# Tuning a minibinder against a TlpA family protein disulfide reductase

Our target is a TlpA family protein disulfide reductase from Gemmatimonadetes.

Here is its sequence: MRRAALGALALATIAAGCGGGERDGAAGDAARAPEPAERAPASYRPLPALEVTHLDGRPADLDQFRGRVVVLNLWATWCIPCRDEMPELQQMHAKYAADPLEVVGISIDEGDVALVEGFLEEFDITYPNFLGDGPGLTQALDLYPGVPHTLLVDAEGLIRGYWGGRFHPFEPATTALVERVLSEAQ

And here is our starting minibinder: MNLQSFEDLIEIIAFFLKHKYGKKFSKEEIEEFLKKEGFDPEELYPSNPERLKEIVEEFLKQQ

In silico complex, binder last:
């Protein structure tokens, strides 16, 4: 039995999170209206087709995850904030496996598969990982170049959340959004 | 200097040496190199893959 816990908190992440500046939210305002929105804005866009490959180089298709809530993470072995967040992403994968939520990594390490495999092994990362072309991925997603980027994609394939830079999956607002999206998929 | 950033730099360099070059070095050896050369770990935040490659290659050149 899944609890529809506290989905209202997720709204703050979406409304403030476009562009990766959650620490900079409300910059420059002196006062606010006391009535924030209770539900997420209706600005959901479908996840575009992304060109990815399996670690062995075979073409892959992320549509295999359709019907599940997906946390999509663009990363690289040379990216320090990516390395900082992935243990928590692994914890998220374990916590929500039965819901189900799929954490999916896409590495932009330019053909250095040995580095990617070494990282996944050393950090005990068990969620699926693929390879992608960094510029192609950020262009398709309409995101600034670089990593990390994290997207929350619902079971219908619609983008429900975005974090640029270090992702904190267990921040209360983030947990609330994730659990609301999971409850909607029931 | 941020101690966590310096430790991160040592760990990434050790990781690259192991998985890309098949070579193992202790953290102390890498730390001594970084101190000797005066590399600032802030050069790699949040990401600087070209600079990381330069640092790793310079380390290997001195071995």
């Amino acid at each position: 039995m899944r609890r529809a816990a506290l989905g209202a908190l997720a709204l703050a992440t979406i409304a403030a999170g476009c562009g990766g500046g959650e620490r900079d939210g409300a910059a420059g305002d002196a006062a606010r209206a006391p009535e924030p929105a209770e539900r997420a804005p209706a600005s959901y866009r479908p996840l575009p087709a992304l060109e990815v490959t399996h670690l062995d180089g075979r073409p892959a298709d992320l549509d295999q995850f359709r019907g599940r809530v997906v946390v999509l993470n663009l990363w690289a072995t040379w990216c320090i904030p990516c390395r900082d967040e992935m243990p928590e992403l692994q914890q998220m994968h374990a916590k929500y496996a039965a819901d189900p939520l799929e954490v999916v990594g896409i590495s932009i390490d330019e053909g250095d598969v040995a580095l990617v495999e070494g990282f996944l092994e050393e950090f005990d990362i068990t969620y699926p990982n693929f390879l992608g072309d960094g510029p192609g991925l950020t262009q398709a997603l309409d995101l600034y170049p670089g990593v990390p980027h994290t997207l929350l994609v619902d079971a219908e394939g619609l983008i429900r959340g975005y974090w640029g830079g270090r992702f904190h999956p267990f921040e209360p607002a983030t947990t609330a959004l994730v659990e609301r999206v999971l409850s909607e998929a029931q | 200097m941020n101690l966590q950033s310096f430790e991160d730099l040592i760990e990434i360099i050790a990781f690259f040496l192991k998985h890309k070059y098949g070579k193992k070095f202790s953290k102390e050896e890498i730390e001594e190199f970084l101190k000797k050369e005066g590399f600032d770990p802030e050069e790699l935040y949040p990401s600087n893959p070209e600079r990381l490659k330069e640092i790793v290659e310079e380390f290997l050149k001195q071995q």

Nobody has measured binding here; every structure and outcome is a computed prediction.

## 1. I12Y+L52Q

The model suggests that I12Y+L52Q leaves affinity for the target far lower than before. In the starting binder, I12 rests against the target's I80 and R83, and L52 against its W78. We have enlarged one hydrophobic side chain and made the other polar, and the mutant cannot be placed reliably. Either mutation could be responsible. The starting design remains the current lead.

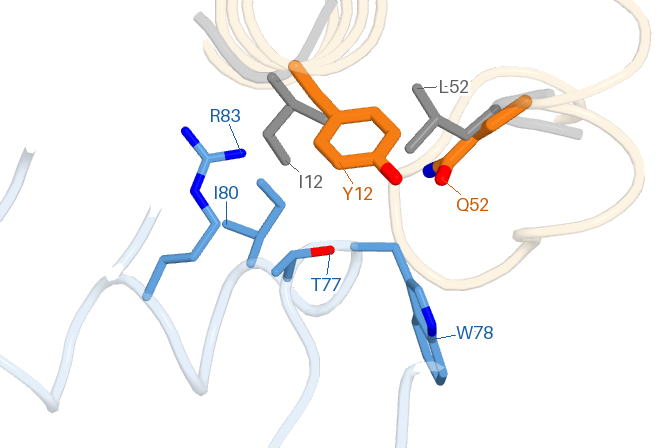
I12Y+L52Q beside target T77, W78, I80 and R83, with old side chains gray, new ones orange and target residues blue. In every panel, a dashed line is a polar contact in that particular model; the text follows the consensus of the predictions, so the two can differ.

## 2. K18I+Y45F+L52F

Predicted affinity after K18I+Y45F+L52F is sharply reduced. The binder's K18 forms a salt bridge with target E122, while its Y45 and L52 touch target I80 and W78, respectively. Isoleucine has no charge to offer E122, which is one plausible cost, but we get no dependable complex to inspect. We discard the mutant.

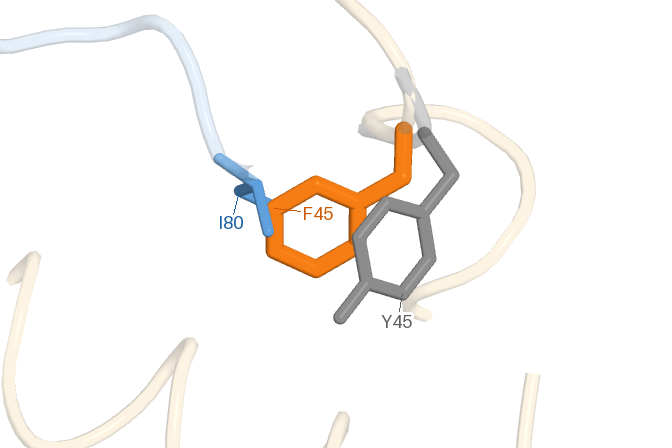
Y45F near target I80, with the designs superimposed.

## 3. I12M+F15L+P46F

In the prediction, I12M+F15L+P46F renders the binder less sticky toward the target. Consider the binder's F15: its ring lies among target T77, L115, G118, F119 and E122, a space that leucine may fill less well. We also change the residues that meet target I80, R83 and P81. The mutant's position becomes uncertain, and we keep the current lead.

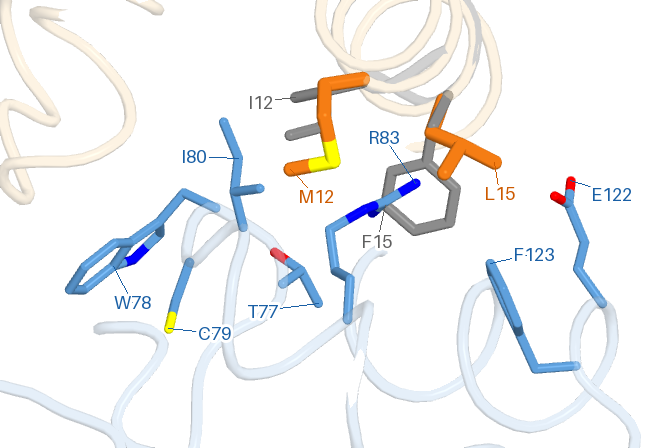
I12M+F15L in an overlay that includes target T77, W78, I80, R83 and E122.

## 4. H19Y+K20E

Binding after H19Y+K20E is predicted to be weaker. In the current lead, H19 hydrogen-bonds to target E122, and K20 pairs with target D112. Glutamate would face that aspartate with a like charge, so repulsion is a reasonable guess, although the bulkier tyrosine could matter too. No convincing arrangement emerges, and we keep neither mutation.

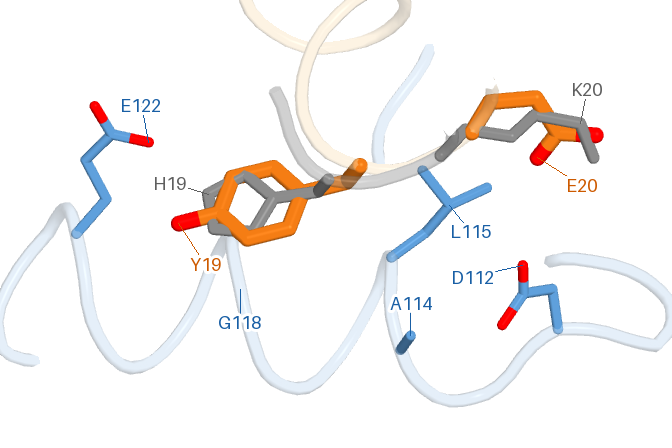
H19Y+K20E with target D112, A114, L115, G118 and E122.

## 5. I12V+F15Q

By the calculation, I12V+F15Q appears to compromise binding severely. Valine offers less hydrophobic surface to target I80, and glutamine puts a polar amide where a ring meets target L115 and F119. Both could undermine the packing of the binder's first helix. The model cannot settle on a placement, so we stay with the starting design.

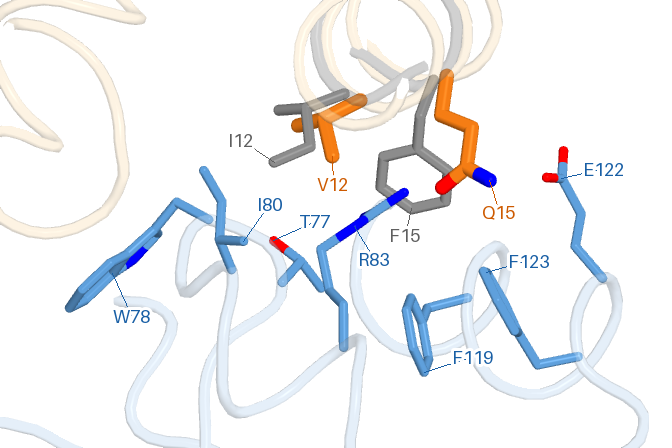
I12V+F15Q in an overlay that includes target T77, I80, R83 and F119.

## 6. M1Q+L3Y

The model suggests that M1Q+L3Y leaves affinity higher than before. Yet neither position touches the target consistently, before or after. Instead the binder shifts: its K53 gains a salt bridge to target D112, and its D8 no longer sits near the like-charged target D84. Better electrostatics may explain the gain, though the contacts do not tell us why the shift happens. This mutant becomes the current lead.

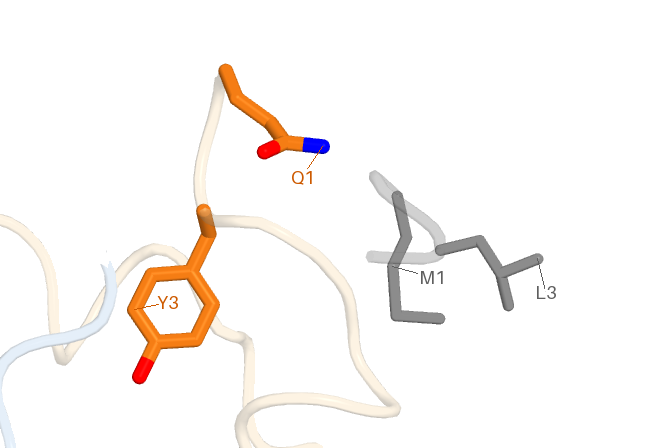
M1Q+L3Y with the designs superimposed and no target residue near enough to draw.

## 7. D8N+F16V

With D8N+F16V, computed affinity is greatly reduced. The binder's F16 spans target W78 and L115, and valine is probably too short to do the same. D8N also removes a charge beside target I80. We have no trustworthy complex and cannot separate the effects, so both mutations are dropped.

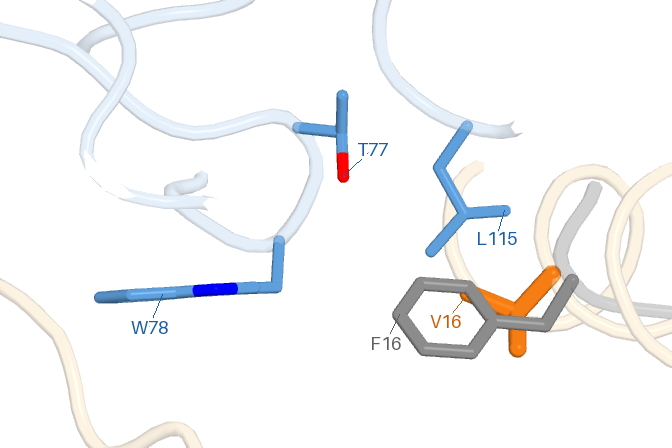
F16V beside target T77, W78 and L115.

## 8. F15M+K18R+K20E

As modelled, F15M+K18R+K20E makes the binder much less sticky. Arginine could in principle preserve the salt bridge to target E122. But methionine gives up the flat ring against target F119, and glutamate again reverses the charge facing target D112. Those are the likelier suspects, though the binding geometry is unresolved. The current lead stands.

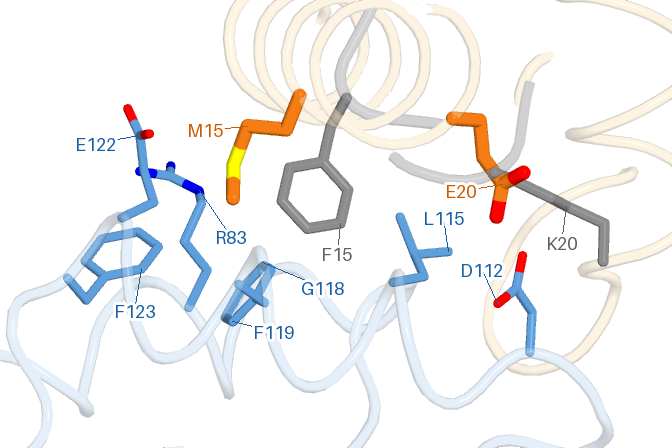
F15M+K20E among target residues including R83, D112, L115, F119 and E122.

## 9. F15Y+K20E

Binding after F15Y+K20E is expected to be much weaker. This time we keep the ring at binder position 15, but add a hydroxyl that may be costly to bury near target L115 and F119. Notice that K20E has now appeared in three mutants without a reliable placement. That implicates the charge reversal, although it has never come alone. We set this mutant aside.

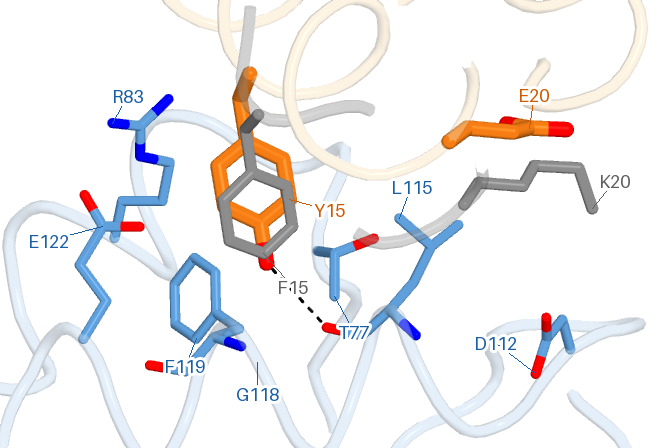
F15Y+K20E with target residues including T77, D112, L115 and F119.

## 10. F15M+L52I

According to the prediction, F15M+L52I appears to compromise binding badly. In the current lead, L52 only grazes target W78, whereas F15 is nestled against the target helix carrying L115 and F119. Losing the ring therefore seems the likelier cause, but the model offers no firm structure to confirm it. Neither mutation goes forward.

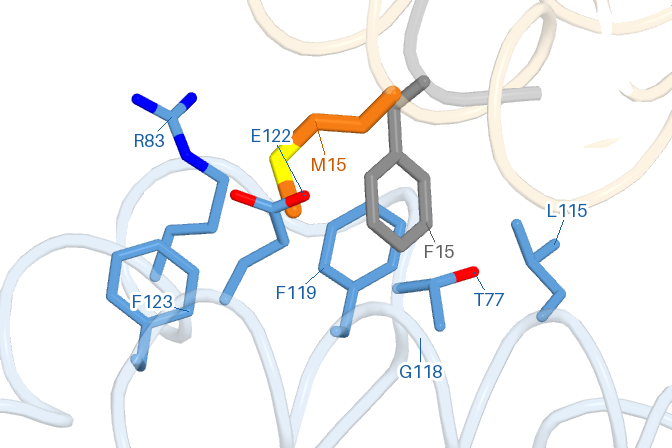
F15M surrounded by target T77, R83, L115, G118, F119, E122 and F123.

## 11. I12Q+H19Y

The model suggests that I12Q+H19Y leaves affinity far lower. The current lead's I12 touches target W78, I80 and R83, a largely nonpolar surface that probably suits glutamine poorly. Tyrosine, meanwhile, may be awkwardly large where histidine meets target G118 and E122. Where this mutant would sit is unclear, and we leave it behind.

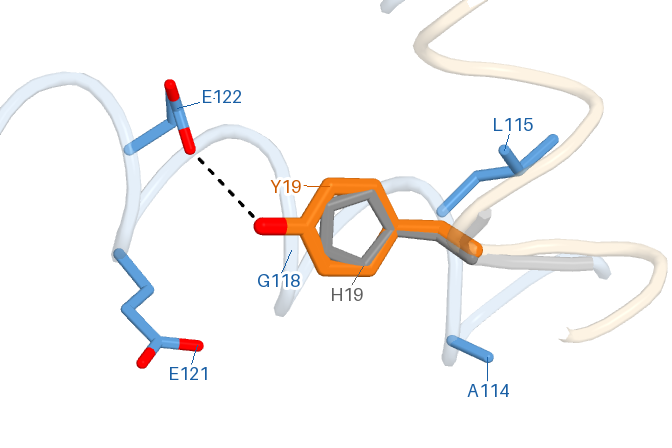
H19Y facing target A114, L115, G118, E121 and E122.

## 12. D8W+I12L+H19N

Predicted affinity after D8W+I12L+H19N falls steeply. Here we do have a complex to read. The binder's W8 still meets target I80, but L12 retains only target R83, losing W78 and I80. N19 keeps the hydrogen bond to target E122 while giving up packing against it and G118.

The binder also shifts, so its P46 gains a backbone hydrogen bond to target I80 and contact with P81, while its K53 loses target D112. The losses apparently outweigh the gains, and we retain the current lead.

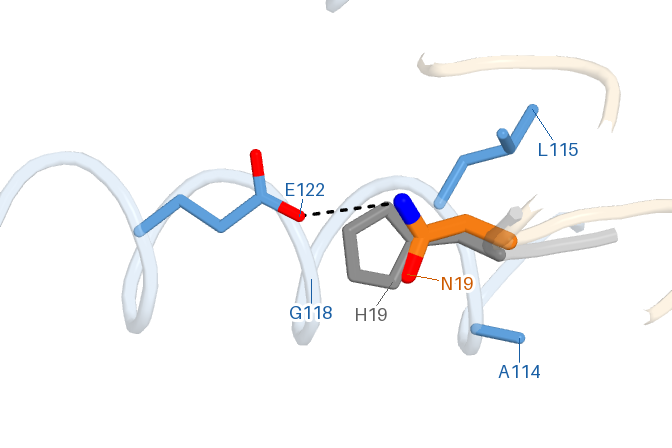
H19N beside target A114, L115, G118 and E122.

## 13. Q4V+F16E+H19N

In the model, Q4V+F16E+H19N renders the binder far less sticky. F16E would press a carboxylate against target W78 and L115, and burying an unpaired charge is usually expensive. The other mutations alter residues touching target I80 and E122, so the blame may be shared. No credible complex results, and we reject the mutant.

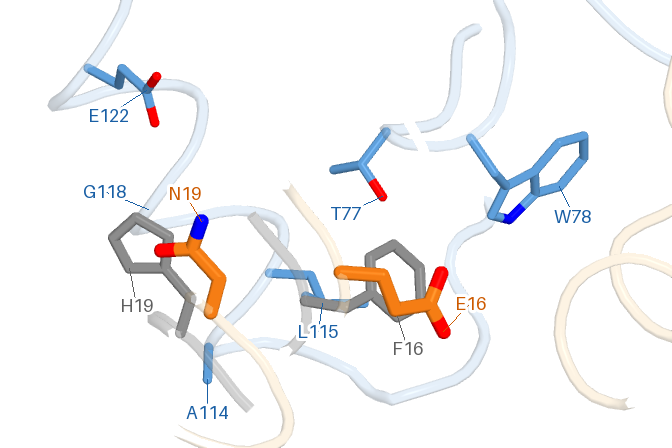
F16E+H19N with target T77, W78, A114, L115, G118 and E122.

## 14. N2D+L44E+R51K

Binding after N2D+L44E+R51K is predicted to be stronger. None of the original residues has a persistent contact with the target. The mutant sits differently, with its D2 against target P81 and its K51 against target L11, while E44 has no stable partner. The new contacts may help, but we cannot credit any single mutation. All three join M1Q+L3Y in the current lead.

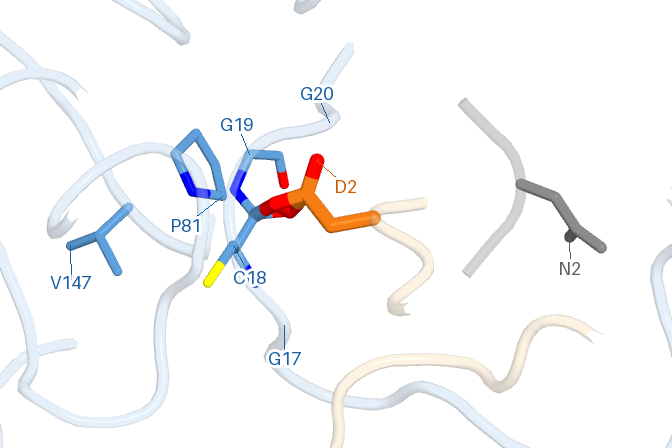
N2D in an overlay with target G17, C18, G19, G20, P81 and V147.

## 15. H19Y+N48V

By the calculation, H19Y+N48V appears to weaken binding greatly. Y19 still hydrogen-bonds to target E122 but no longer packs against it. As the binder shifts, its F15 also loses E122, and its K18 salt bridge breaks. Binder position 48 makes no lasting contact either way, so we suspect that the larger ring displaces the helix. The current lead is unchanged.

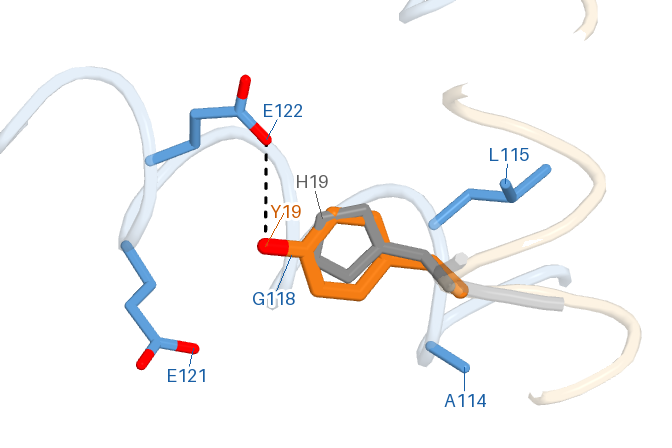
H19Y alongside target A114, L115, G118, E121 and E122.

## 16. D8W+K20D+E44M

With D8W+K20D+E44M, modelled affinity is heavily reduced. Aspartate at binder position 20 would confront target D112 with a negative charge, just as glutamate would. Tryptophan adds bulk beside target I80, while the binder's E44 has no regular contact to lose. Repulsion fits the earlier results, but this mutant cannot be positioned with confidence. We do not keep it.

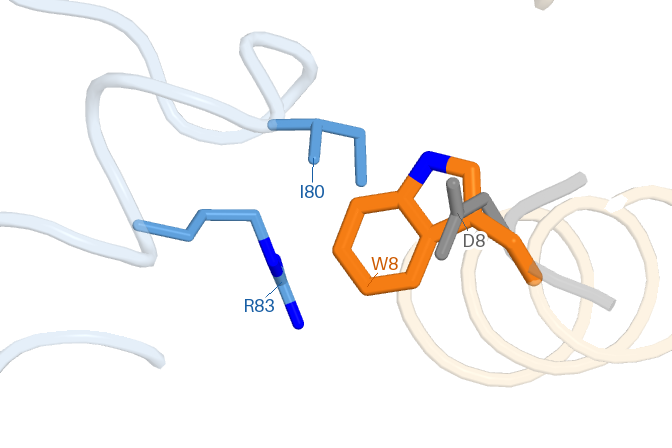
D8W near target I80 and R83, with the designs superimposed.

## 17. D8V+E37T+F39A

D8V+E37T+F39A makes the binder less sticky in the prediction. V8 reaches target I80, R83 and D84, but binder position 37 loses a backbone hydrogen bond to target A8, and position 39 its glancing contact with target G7. The first helix gains some packing, including F15 against target F123, while I12 loses target W78 and H19 loses target L115. It seems a poor exchange, and the current lead stays.

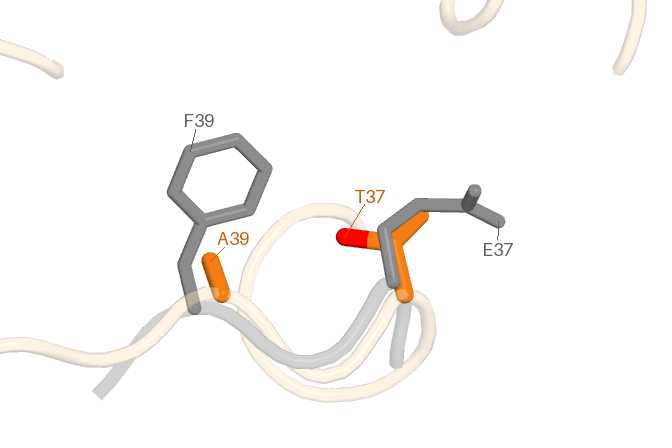
E37T+F39A in an overlay, with no target residue close enough to show.

## 18. V56S+Q63R

Binding after V56S+Q63R is computed to be stronger. Neither position holds a contact with the target in either design. The binder shifts, and its F15 and H19 stop packing against target E122, so the contacts do not explain the improvement. We carry both mutations forward.

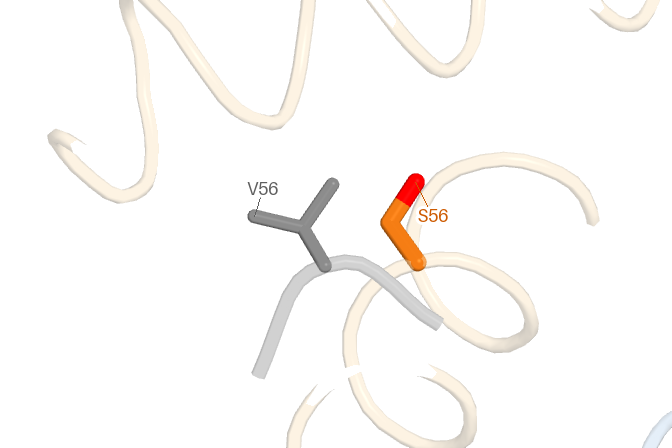
V56S, with no target residue within drawing distance.

## What this target wants from a binder

Our best design carries M1Q+N2D+L3Y+L44E+R51K+V56S+Q63R. It is predicted to bind far better than the start, with a confidently modelled interface.

Here is its sequence: QDYQSFEDLIEIIAFFLKHKYGKKFSKEEIEEFLKKEGFDPEEEYPSNPEKLKEISEEFLKQR

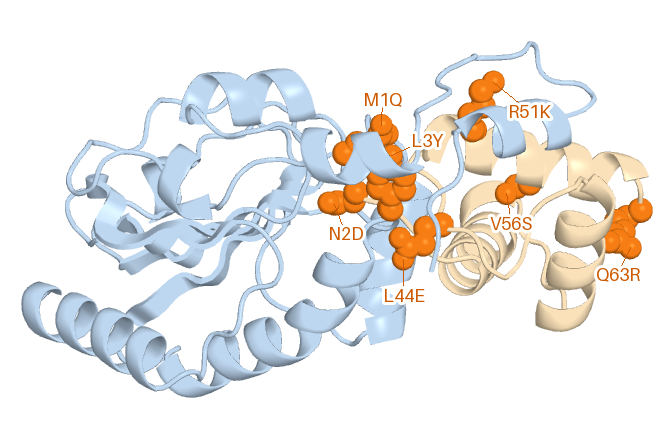
The whole final complex, with the target pale blue, the binder pale orange and side chains that differ from the start as orange spheres.

The predictions favor preserving the hydrophobic face of the binder's first helix: isoleucine at 12 against target W78 and I80, phenylalanine at 15 against target T77, R83, L115 and F119, and phenylalanine at 16 against target W78 and L115. Around that face they favor complementary polar groups, with binder K18 and H19 meeting target E122, binder K20 and K53 meeting target D112, and binder E11 meeting target R83.

In the final model, a binder loop also engages the target's N-terminus, with acidic E43 and E44 pairing with target R2 and R3. Every gain comes from mutating positions that had no steady contact at the time, and each comes with a change in how the binder sits.

Because the mutations always come in groups, these preferences are inferences. Still, the predictions favor exploring the periphery, and they argue against negative charge at binder position 20, smaller or polar replacements at 12, 15 and 16, and trading away H19, even when its hydrogen bond survives.